The target is a pectinesterase inhibitor domain-containing protein from apple (Malus domestica).

Target sequence: MPRAIIRFQHTPPPPLQSDVRTARALNSCVELFQYAVDCFHNALAFMDQLGTPGTPSFHDQIWKTNVQLTAAGTNAQTCQESFDIVKDGPLKTEVSNRVDDLSKLAGNALSLLVKIG

Starting minibinder sequence: MSKKKKKKKKKKEKEEKERGLDYIEAFKEFVEKLKRYMELTGLDTGEADEVLKELDEIRKKVKA

Predicted complex (target, then binder):
């Protein structure tokens, strides 16, 4: 078996714990950022379906868009928290920077959405 | 929705793509759609333009 497969298929007994914690946190953040992609695509789809302003249907689509943007920001924060147990270093700093970027983008999008709705 | 749609293919594509860059491009498409709606309804687009500029700076930073 290639060593790469052994790295993640090893049974729970004594792996290199710092590497495992970092790998788990990184994998969690990858999934959370991929979910943010889905959130933005869903928001885009809801914007494509906006009806007449001032109608209940329009307000519903704006609300759904808001939920997706909020979820993207929440996922960024969850990623940051997953790294709380990871030792400080260049990777953790890079993750924090990407979390700040995503959180700022989500917040800016929510602010723009308020102007429409 | 289900599992019968392109869900399996979509998940594999996400695993094969650059993780950070995909959300940046998705966000850009969303803001451009939002800006277009603001233009069509007579709303000011200045904040949307600022967000798009900031996004371009983040994209350059991530690619470097």
């Amino acid at each position: 078996m290639p060593r790469a497969i052994i790295r993640f298929q090893h049974t729970p007994p004594p792996p290199l714990q710092s590497d495992v914690r970092t790998a788990r946190a990184l994998n969690s953040c990858v999934e959370l950022f991929q979910y943010a992609v889905d959130c933005f695509h869903n928001a885009l789809a809801f914007m494509d379906q906006l009806g007449t302003p001032g109608t209940p249907s329009f307000h519903d689509q704006i609300w759904k868009t808001n939920v997706q943007l909020t979820a993207a920001g929440t996922n960024a924060q969850t990623c940051q928290e997953s790294f709380d147990i990871v030792k400080d270093g260049p990777l953790k700093t890079e993750v924090s920077n990407r979390v700040d970027d995503l959180s700022k983008l989500a917040g800016n999008a929510l602010s723009l959405l308020v102007k429409i709705g | 929705m289900s599992k019968k749609k392109k869900k399996k293919k979509k998940k594999k594509e996400k695993e094969e793509k650059e993780r950070g860059l995909d959300y940046i491009e998705a966000f850009k498409e969303f803001v451009e759609k939002l800006k277009r709606y603001m233009e069509l309804t007579g709303l000011d687009t200045g904040e949307a333009d600022e967000v798009l500029k900031e996004l371009d700076e983040i994209r350059k930073k991530v690619k470097a």

Every structure and every shift in binding described here is a computational prediction that no measurement has confirmed.

## Round 1: Tyr23 and Phe30

Our model estimates that changing the binder's Tyr23 to Phe and Phe30 to Leu diminishes binding. In the starting design, which is the parent sequence for now, Tyr23 rests against the target's Phe33, Phe40 and Leu102, and Phe30 against its Ala43, Met47, Thr65 and Leu69. The variant cannot be placed reliably on the target. Leucine may underfill the second of these hydrophobic patches, but the two changes are not separated.

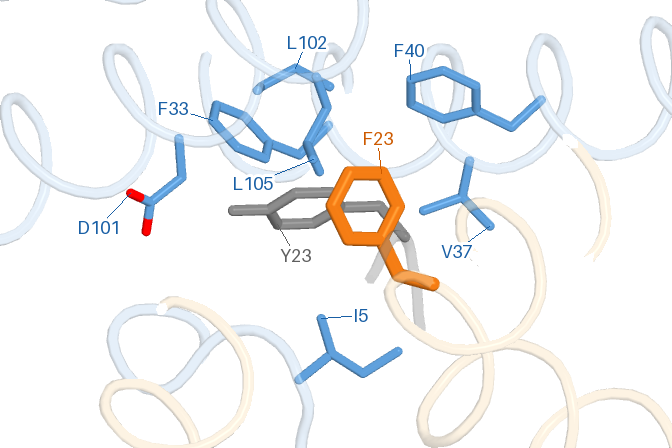
Tyr23 to Phe near the target's Phe33, Phe40 and Leu102, with the old side chain gray, the new one orange and target residues blue. These views use one predicted model apiece and draw its polar contacts as dashes; the description keeps to bonds found in a majority of the models.

## Round 2: Val31, Leu34, Tyr37 and Leu43

With Val31 to Thr, Leu34 to Ala, Tyr37 to Glu and Leu43 to Phe, binding is predicted to weaken, and no dependable complex emerges. The parent's Leu34, Tyr37 and Leu43 gather around the target's Ile116, with Val31 grazing Leu112 nearby. Shrinking one side chain and charging another plausibly strips cover from this greasy surface.

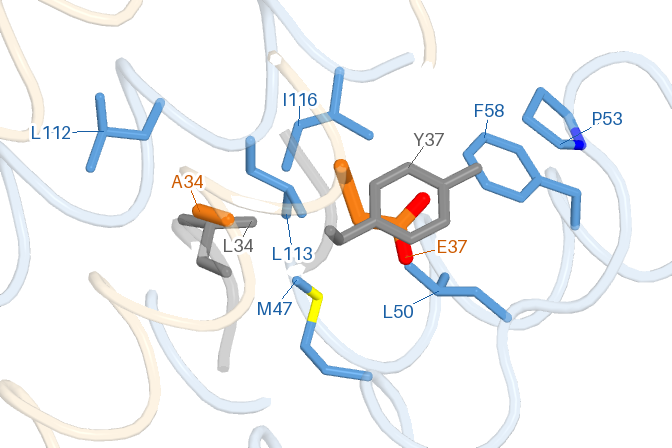
Tyr37 to Glu and Leu34 to Ala, with the target's Met47, Leu50, Phe58 and Ile116.

## Round 3: Lys14, Leu34, Glu47 and Lys61

The variant carrying Lys14 to Ser, Leu34 to Tyr, Glu47 to Tyr and Lys61 to Tyr is expected to bind less tightly than the parent sequence. Its placement is uncertain. Lys14 has no stable contact to lose, but Glu47 and Lys61 form salt bridges with the target's Lys115 and Asp101, which neutral tyrosines cannot reproduce.

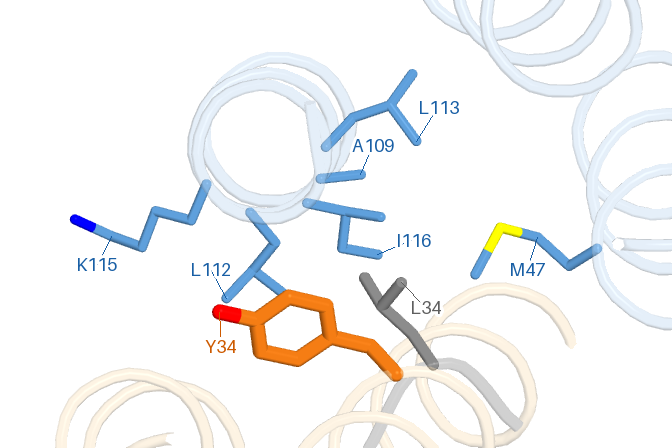
Leu34 to Tyr, with the target's Met47, Leu112 and Ile116.

## Round 4: Ala26, Phe30, Glu47 and Ile58

Our model estimates that Ala26 to Ser, Phe30 to Met, Glu47 to Gln and Ile58 to Glu together reduce binding, again without a trustworthy structure. The binder gives up the Phe30 ring and the Glu47 charge. Ile58 lies against the target's Asp101 and Leu105, so a glutamate there could also meet a like charge.

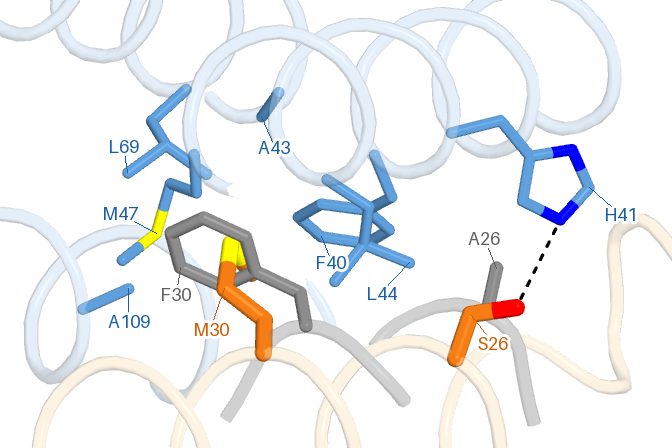
Phe30 to Met and Ala26 to Ser, with the target's Phe40, His41, Met47 and Leu69.

## Round 5: Leu34, Glu47, Val51 and Lys61

With Leu34 to Lys, Glu47 to Tyr, Val51 to Phe and Lys61 to Ser, predicted binding falls and the binder finds no convincing position. The salt bridges of round 3 are forfeited again, and a charge replaces the leucine facing the target's Met47, Leu112 and Ile116. Either could contribute.

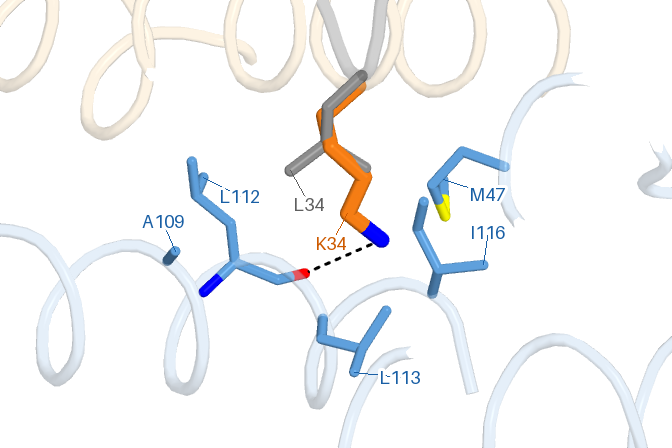
Leu34 to Lys, with the target's Met47, Leu112 and Ile116.

## Round 6: Asp22 and Val51

The variant with Asp22 to Thr and Val51 to His is predicted to bind about as tightly as the parent sequence. His51 meets the target's Asn108 and Leu112 just as valine does. Thr22 only brushes the target's Val37, while the binder's Glu47 adds a hydrogen bond to the target's Ser111. These small trades seem to cancel, and the starting design remains the parent.

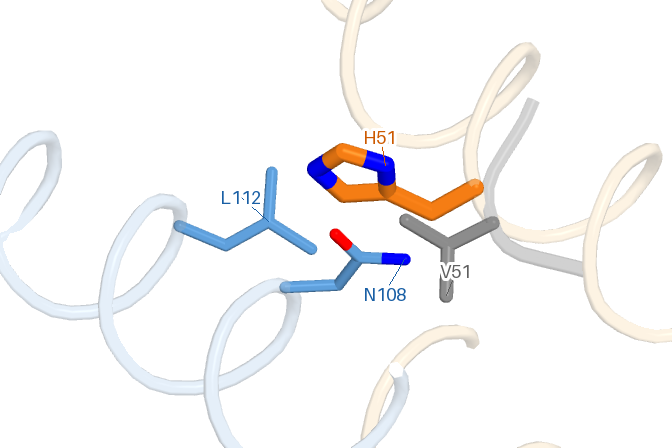
Val51 to His, with the target's Asn108 and Leu112.

## Round 7: Gly20 and Ala26

Our model estimates that Gly20 to Met and Ala26 to Leu boost binding greatly. Gly20 offers no lasting contact, whereas methionine reaches the target's Phe33, Arg98 and Leu102. Ala26 only skims the target's Phe40 and His41, whereas leucine settles against both and against Val37.

The binder also shifts, bringing its Lys12 onto the target's Leu26 and Asn27 and drawing its Ala48 and Val51 away from the target's Leu112. Filling empty space with hydrophobic side chains is the likely benefit, though neither change can claim it alone. Both enter the parent sequence.

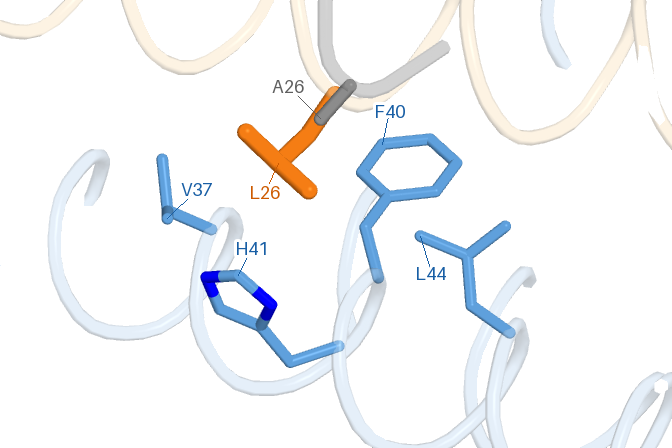
Ala26 to Leu, with the target's Val37, Phe40 and His41.

## Round 8: Glu16, Thr41, Leu52 and Ile58

With Glu16 to Leu, Thr41 to Gln, Leu52 to Ile and Ile58 to Val, modelled binding improves. Glu16 touches the target's Leu26, while leucine moves onto its Cys29, Val30 and Phe33, a nonpolar patch that should suit it better than a charge. Gln41 reaches where threonine does not, lying against the target's Ile116 and hydrogen bonding to its backbone.

Position 52 stays off the interface, and Val58 keeps the contacts with the target's Asp101 and Leu102. Leu16 and Gln41 look the likeliest contributors, and all four changes are carried forward.

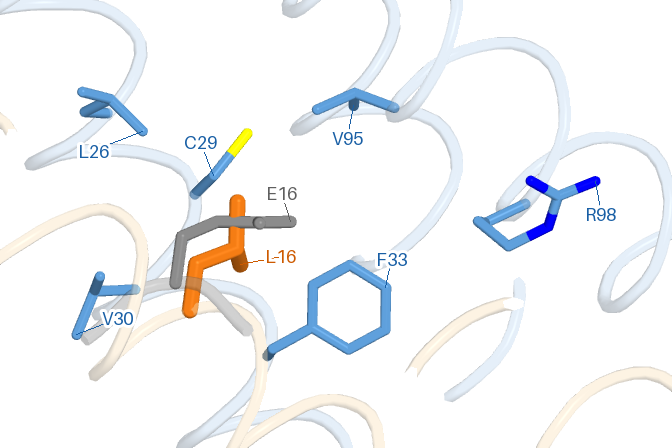
Glu16 to Leu, with the target's Cys29, Val30 and Phe33.

## Round 9: Lys5, Leu34, Glu54 and Leu55

A variant combining Lys5 to Met, Leu34 to Arg, Glu54 to Ile and Leu55 to Trp is expected to bind less tightly than the parent sequence. Salt bridges to the target's Asp19 and Lys104 disappear with Lys5 and Glu54. Arg34 hydrogen bonds to the target's Ile116 backbone but leaves Leu113, and Trp55 finds only the target's Leu105, as leucine does. The lost charge pairs may outweigh the new bond.

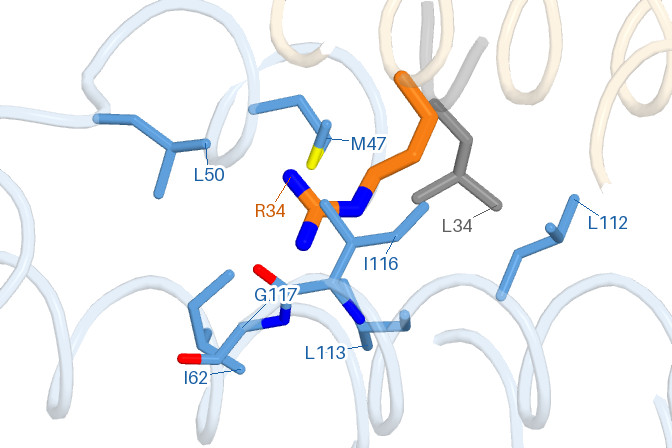
Leu34 to Arg, with the target's Met47, Leu113 and Ile116.

## Round 10: Leu16 and Phe27

Our model estimates that Leu16 to Ile and Phe27 to Trp diminish binding. Ile16 trades the target's Phe33 for its Leu26. Trp27 reaches the target's Leu69 and Leu110 but leaves Leu105, and the binder's neighbouring Phe30 slips off the target's Ala43 and Thr65. The bigger ring may disturb packing that already fits.

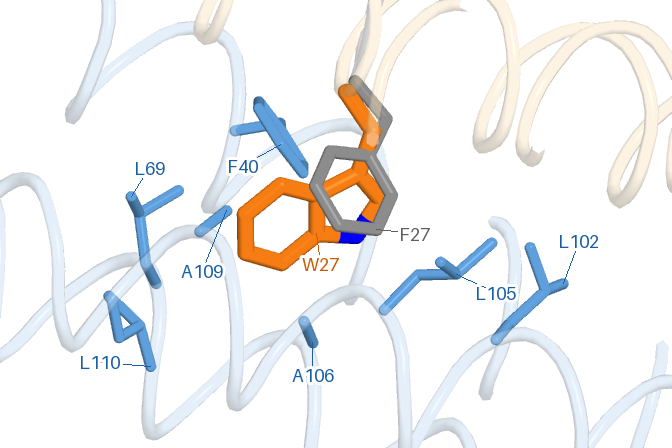
Phe27 to Trp, with the target's Phe40, Leu69, Leu105 and Leu110.

## Round 11: Lys12, Leu34, Glu54 and Lys61

With Lys12 to Leu, Leu34 to Arg, Glu54 to Ser and Lys61 to Leu, binding is computed to weaken. Leu12 spreads onto the target's Ala23 and Asn27, and Arg34 hydrogen bonds to its Leu112 backbone. However, the salt bridges to the target's Lys104 and Asp101 go, as do the hydrogen bonds from the binder's Tyr37 and Gln41. Removing Lys61 from beside the target's like-charged Arg98 apparently does not compensate.

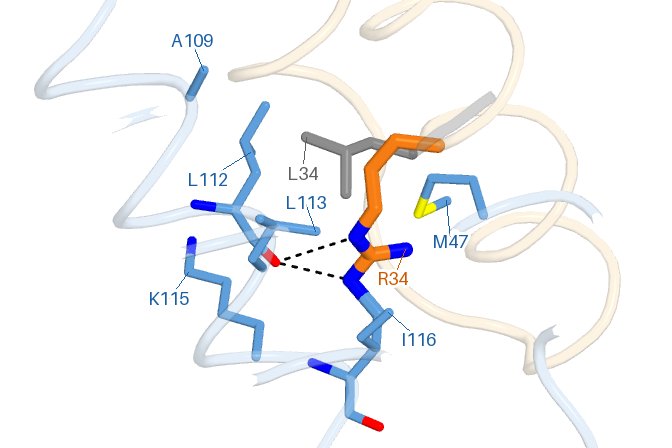
Leu34 to Arg, with the target's Met47, Leu112, Leu113 and Ile116.

## Round 12: Asp22, Leu26, Tyr37 and Gln41

The variant with Asp22 to Glu, Leu26 to Ala, Tyr37 to Arg and Gln41 to Ile is predicted to bind about as tightly as the parent sequence, which is retained. Position 22 stays marginal, and Ala26 keeps only the target's Phe40. Arg37 and Ile41 lose their predecessors' backbone hydrogen bonds, but both lean on the target's Ile116. Leu26 therefore seems dispensable in this combination, hinting that Met20 matters in round 7.

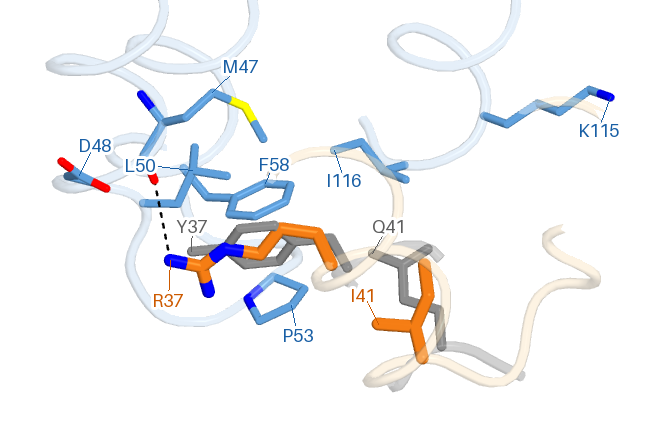
Tyr37 to Arg and Gln41 to Ile, with the target's Met47, Leu50 and Ile116.

## Round 13: Tyr23 and Glu47

Our model estimates that Tyr23 to Met and Glu47 to Ile leave binding essentially unchanged, and neither is kept. Methionine misses the target's Ala72 but still covers its Phe33, Ala36, Phe40 and Leu102, so a ring appears optional here. Ile47 stays on the target's Leu112 without the salt bridge to Lys115, suggesting that this pair adds little.

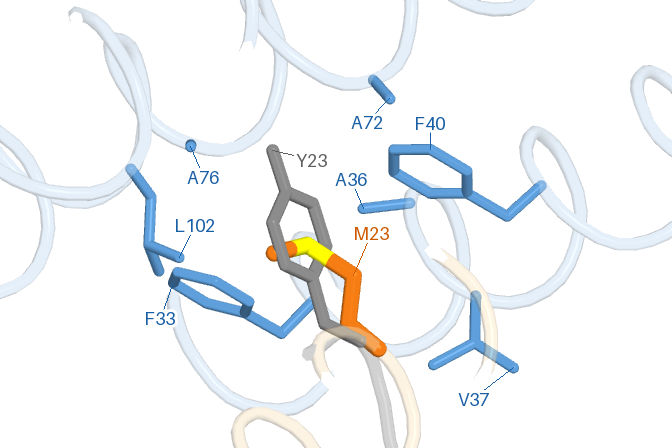
Tyr23 to Met, with the target's Phe33, Phe40, Ala72 and Leu102.

## Round 14: Leu43 and Val58

With Leu43 to Asp and Val58 to Trp, predicted binding drops. In the binder's loop, Asp43 loses leucine's light touch on the target's Lys115 and Ile116. Trp58 adds the target's Arg98 to valine's contacts, yet the binder's Ile24 leaves the target's Leu102, and the hydrogen bonds from Tyr37 and Gln41 vanish. Tryptophan may wedge the surfaces apart, or the loop charge may be responsible.

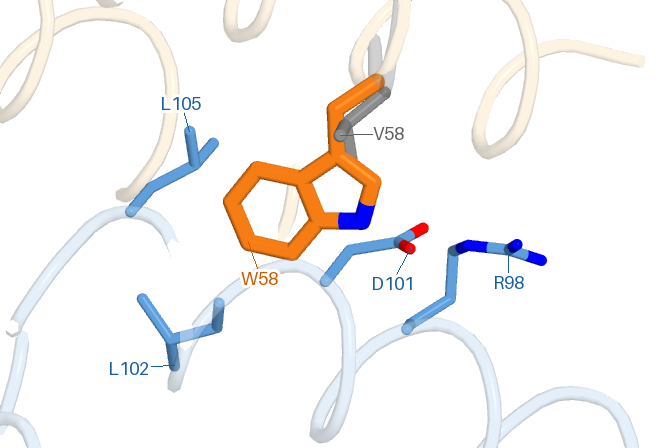
Val58 to Trp, with the target's Arg98, Asp101 and Leu102.

## Round 15: Glu15 and Leu34

The variant with Glu15 to Gln and Leu34 to Gln is expected to bind about as well as the parent sequence, so it is set aside. Position 15 stays on the target's Val30. Gln34 leaves the target's Met47 and Leu113 but lies against Leu112 and Ile116 and hydrogen bonds to the Ala109 backbone. A neutral polar group seems acceptable here when it finds a partner.

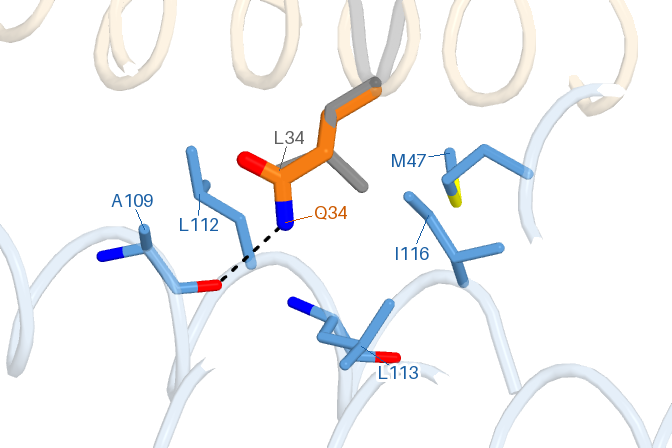
Leu34 to Gln, with the target's Ala109, Leu112 and Ile116.

## Round 16: Leu16, Tyr23, Glu47 and Ala48

Our model estimates that Leu16 to Tyr, Tyr23 to Leu, Glu47 to Asp and Ala48 to Phe diminish binding sharply. Tyr16 abandons the target's Cys29 and Val30, and Leu23 no longer reaches its Ala72 or Leu102. Asp47 preserves the salt bridge, while Phe48 presses on the target's Leu112 and the binder's Tyr37 comes off the target's Met47. Several poor fits may be adding up.

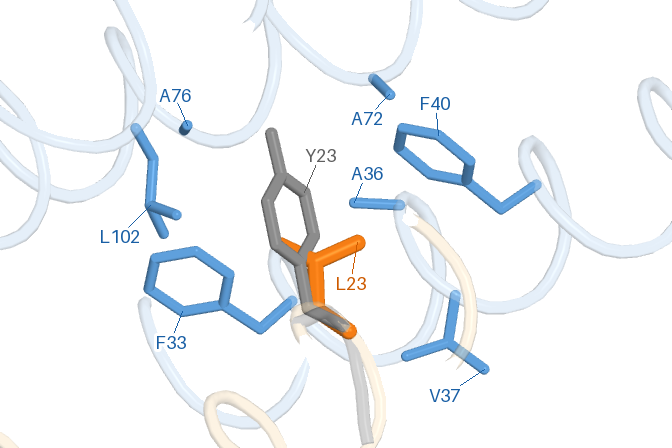
Tyr23 to Leu, with the target's Phe33, Phe40, Ala72 and Leu102.

## Round 17: Tyr23 and Tyr37

With Tyr23 to Phe and Tyr37 to Arg, modelled binding holds steady, and the parent sequence stays. Phe23 reproduces the tyrosine's contacts, so the hydroxyl looks unnecessary. That points to Phe30 to Leu as the trouble in round 1, although the parent differs. Arg37 lies along the target's Leu50, Phe58 and Ile116, and its backbone hydrogen bond goes to Gly51 instead of Met47.

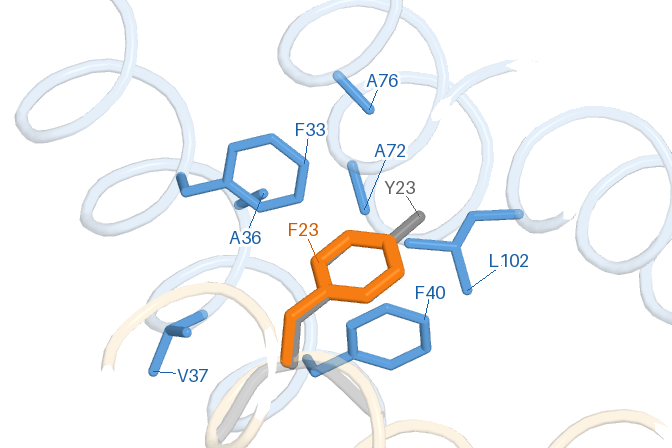
Tyr23 to Phe, with the target's Phe33, Phe40, Ala72 and Leu102.

## Round 18: Tyr23 and Glu54

The variant with Tyr23 to Arg and Glu54 to Asp is predicted to bind less tightly than the parent sequence. Arg23 touches the same target residues as the tolerated methionine, but brings a charge among hydrophobic side chains. Asp54 keeps its charge yet loses the salt bridge to the target's Lys104, probably because it is too short. Either could explain the result.

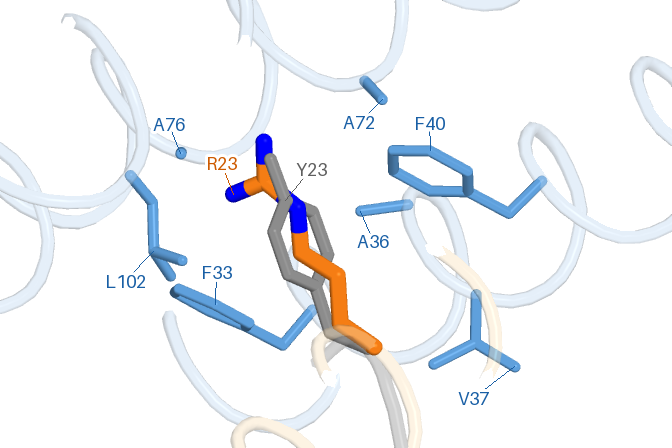
Tyr23 to Arg, with the target's Phe33, Ala36, Phe40 and Leu102.

## What this target wants

The best design comes from round 8 and is predicted to bind far better than the start, with a confidently modelled interface. It carries Glu16 to Leu, Gly20 to Met, Ala26 to Leu, Thr41 to Gln, Leu52 to Ile and Ile58 to Val.

Final sequence: MSKKKKKKKKKKEKELKERMLDYIELFKEFVEKLKRYMELQGLDTGEADEVIKELDEVRKKVKA

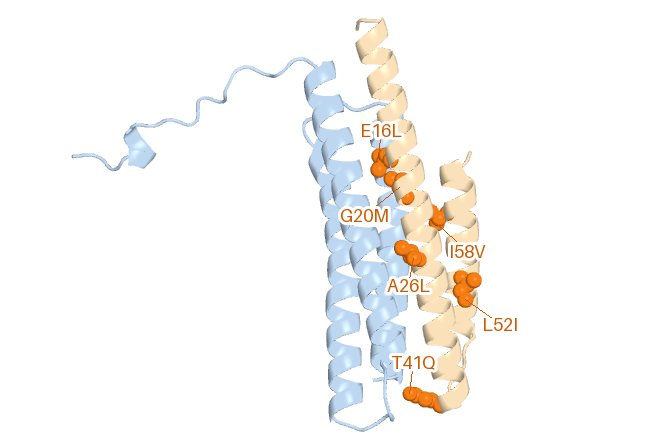
The final complex, with the target pale blue, the binder pale orange and side chains that differ from the start as orange spheres.

The predictions favor a long hydrophobic stripe on the binder's first helix. Leu16 and Met20 cover the area around the target's Phe33. The binder's Tyr23, Leu26 and Phe27 surround the target's Phe40, and the binder's Phe30 reaches the target's Met47 and Leu69. Position 23 accepts Tyr, Phe or Met, while 27 and 30 appear best left as Phe. Near the target's Ile116, long side chains that can both pack and hydrogen bond suit binder positions 37 and 41, and position 34 takes Leu or Gln.

Around this stripe, the predictions favor keeping the binder's Lys5, Glu54 and Lys61 opposite the target's Asp19, Lys104 and Asp101, whereas Glu47 looks replaceable. They argue against a charge at binder position 23 or 34, tryptophan at 27 or 58, and replacing Leu16 with Ile or Tyr. Because every round combines changes, each of these preferences is an inference.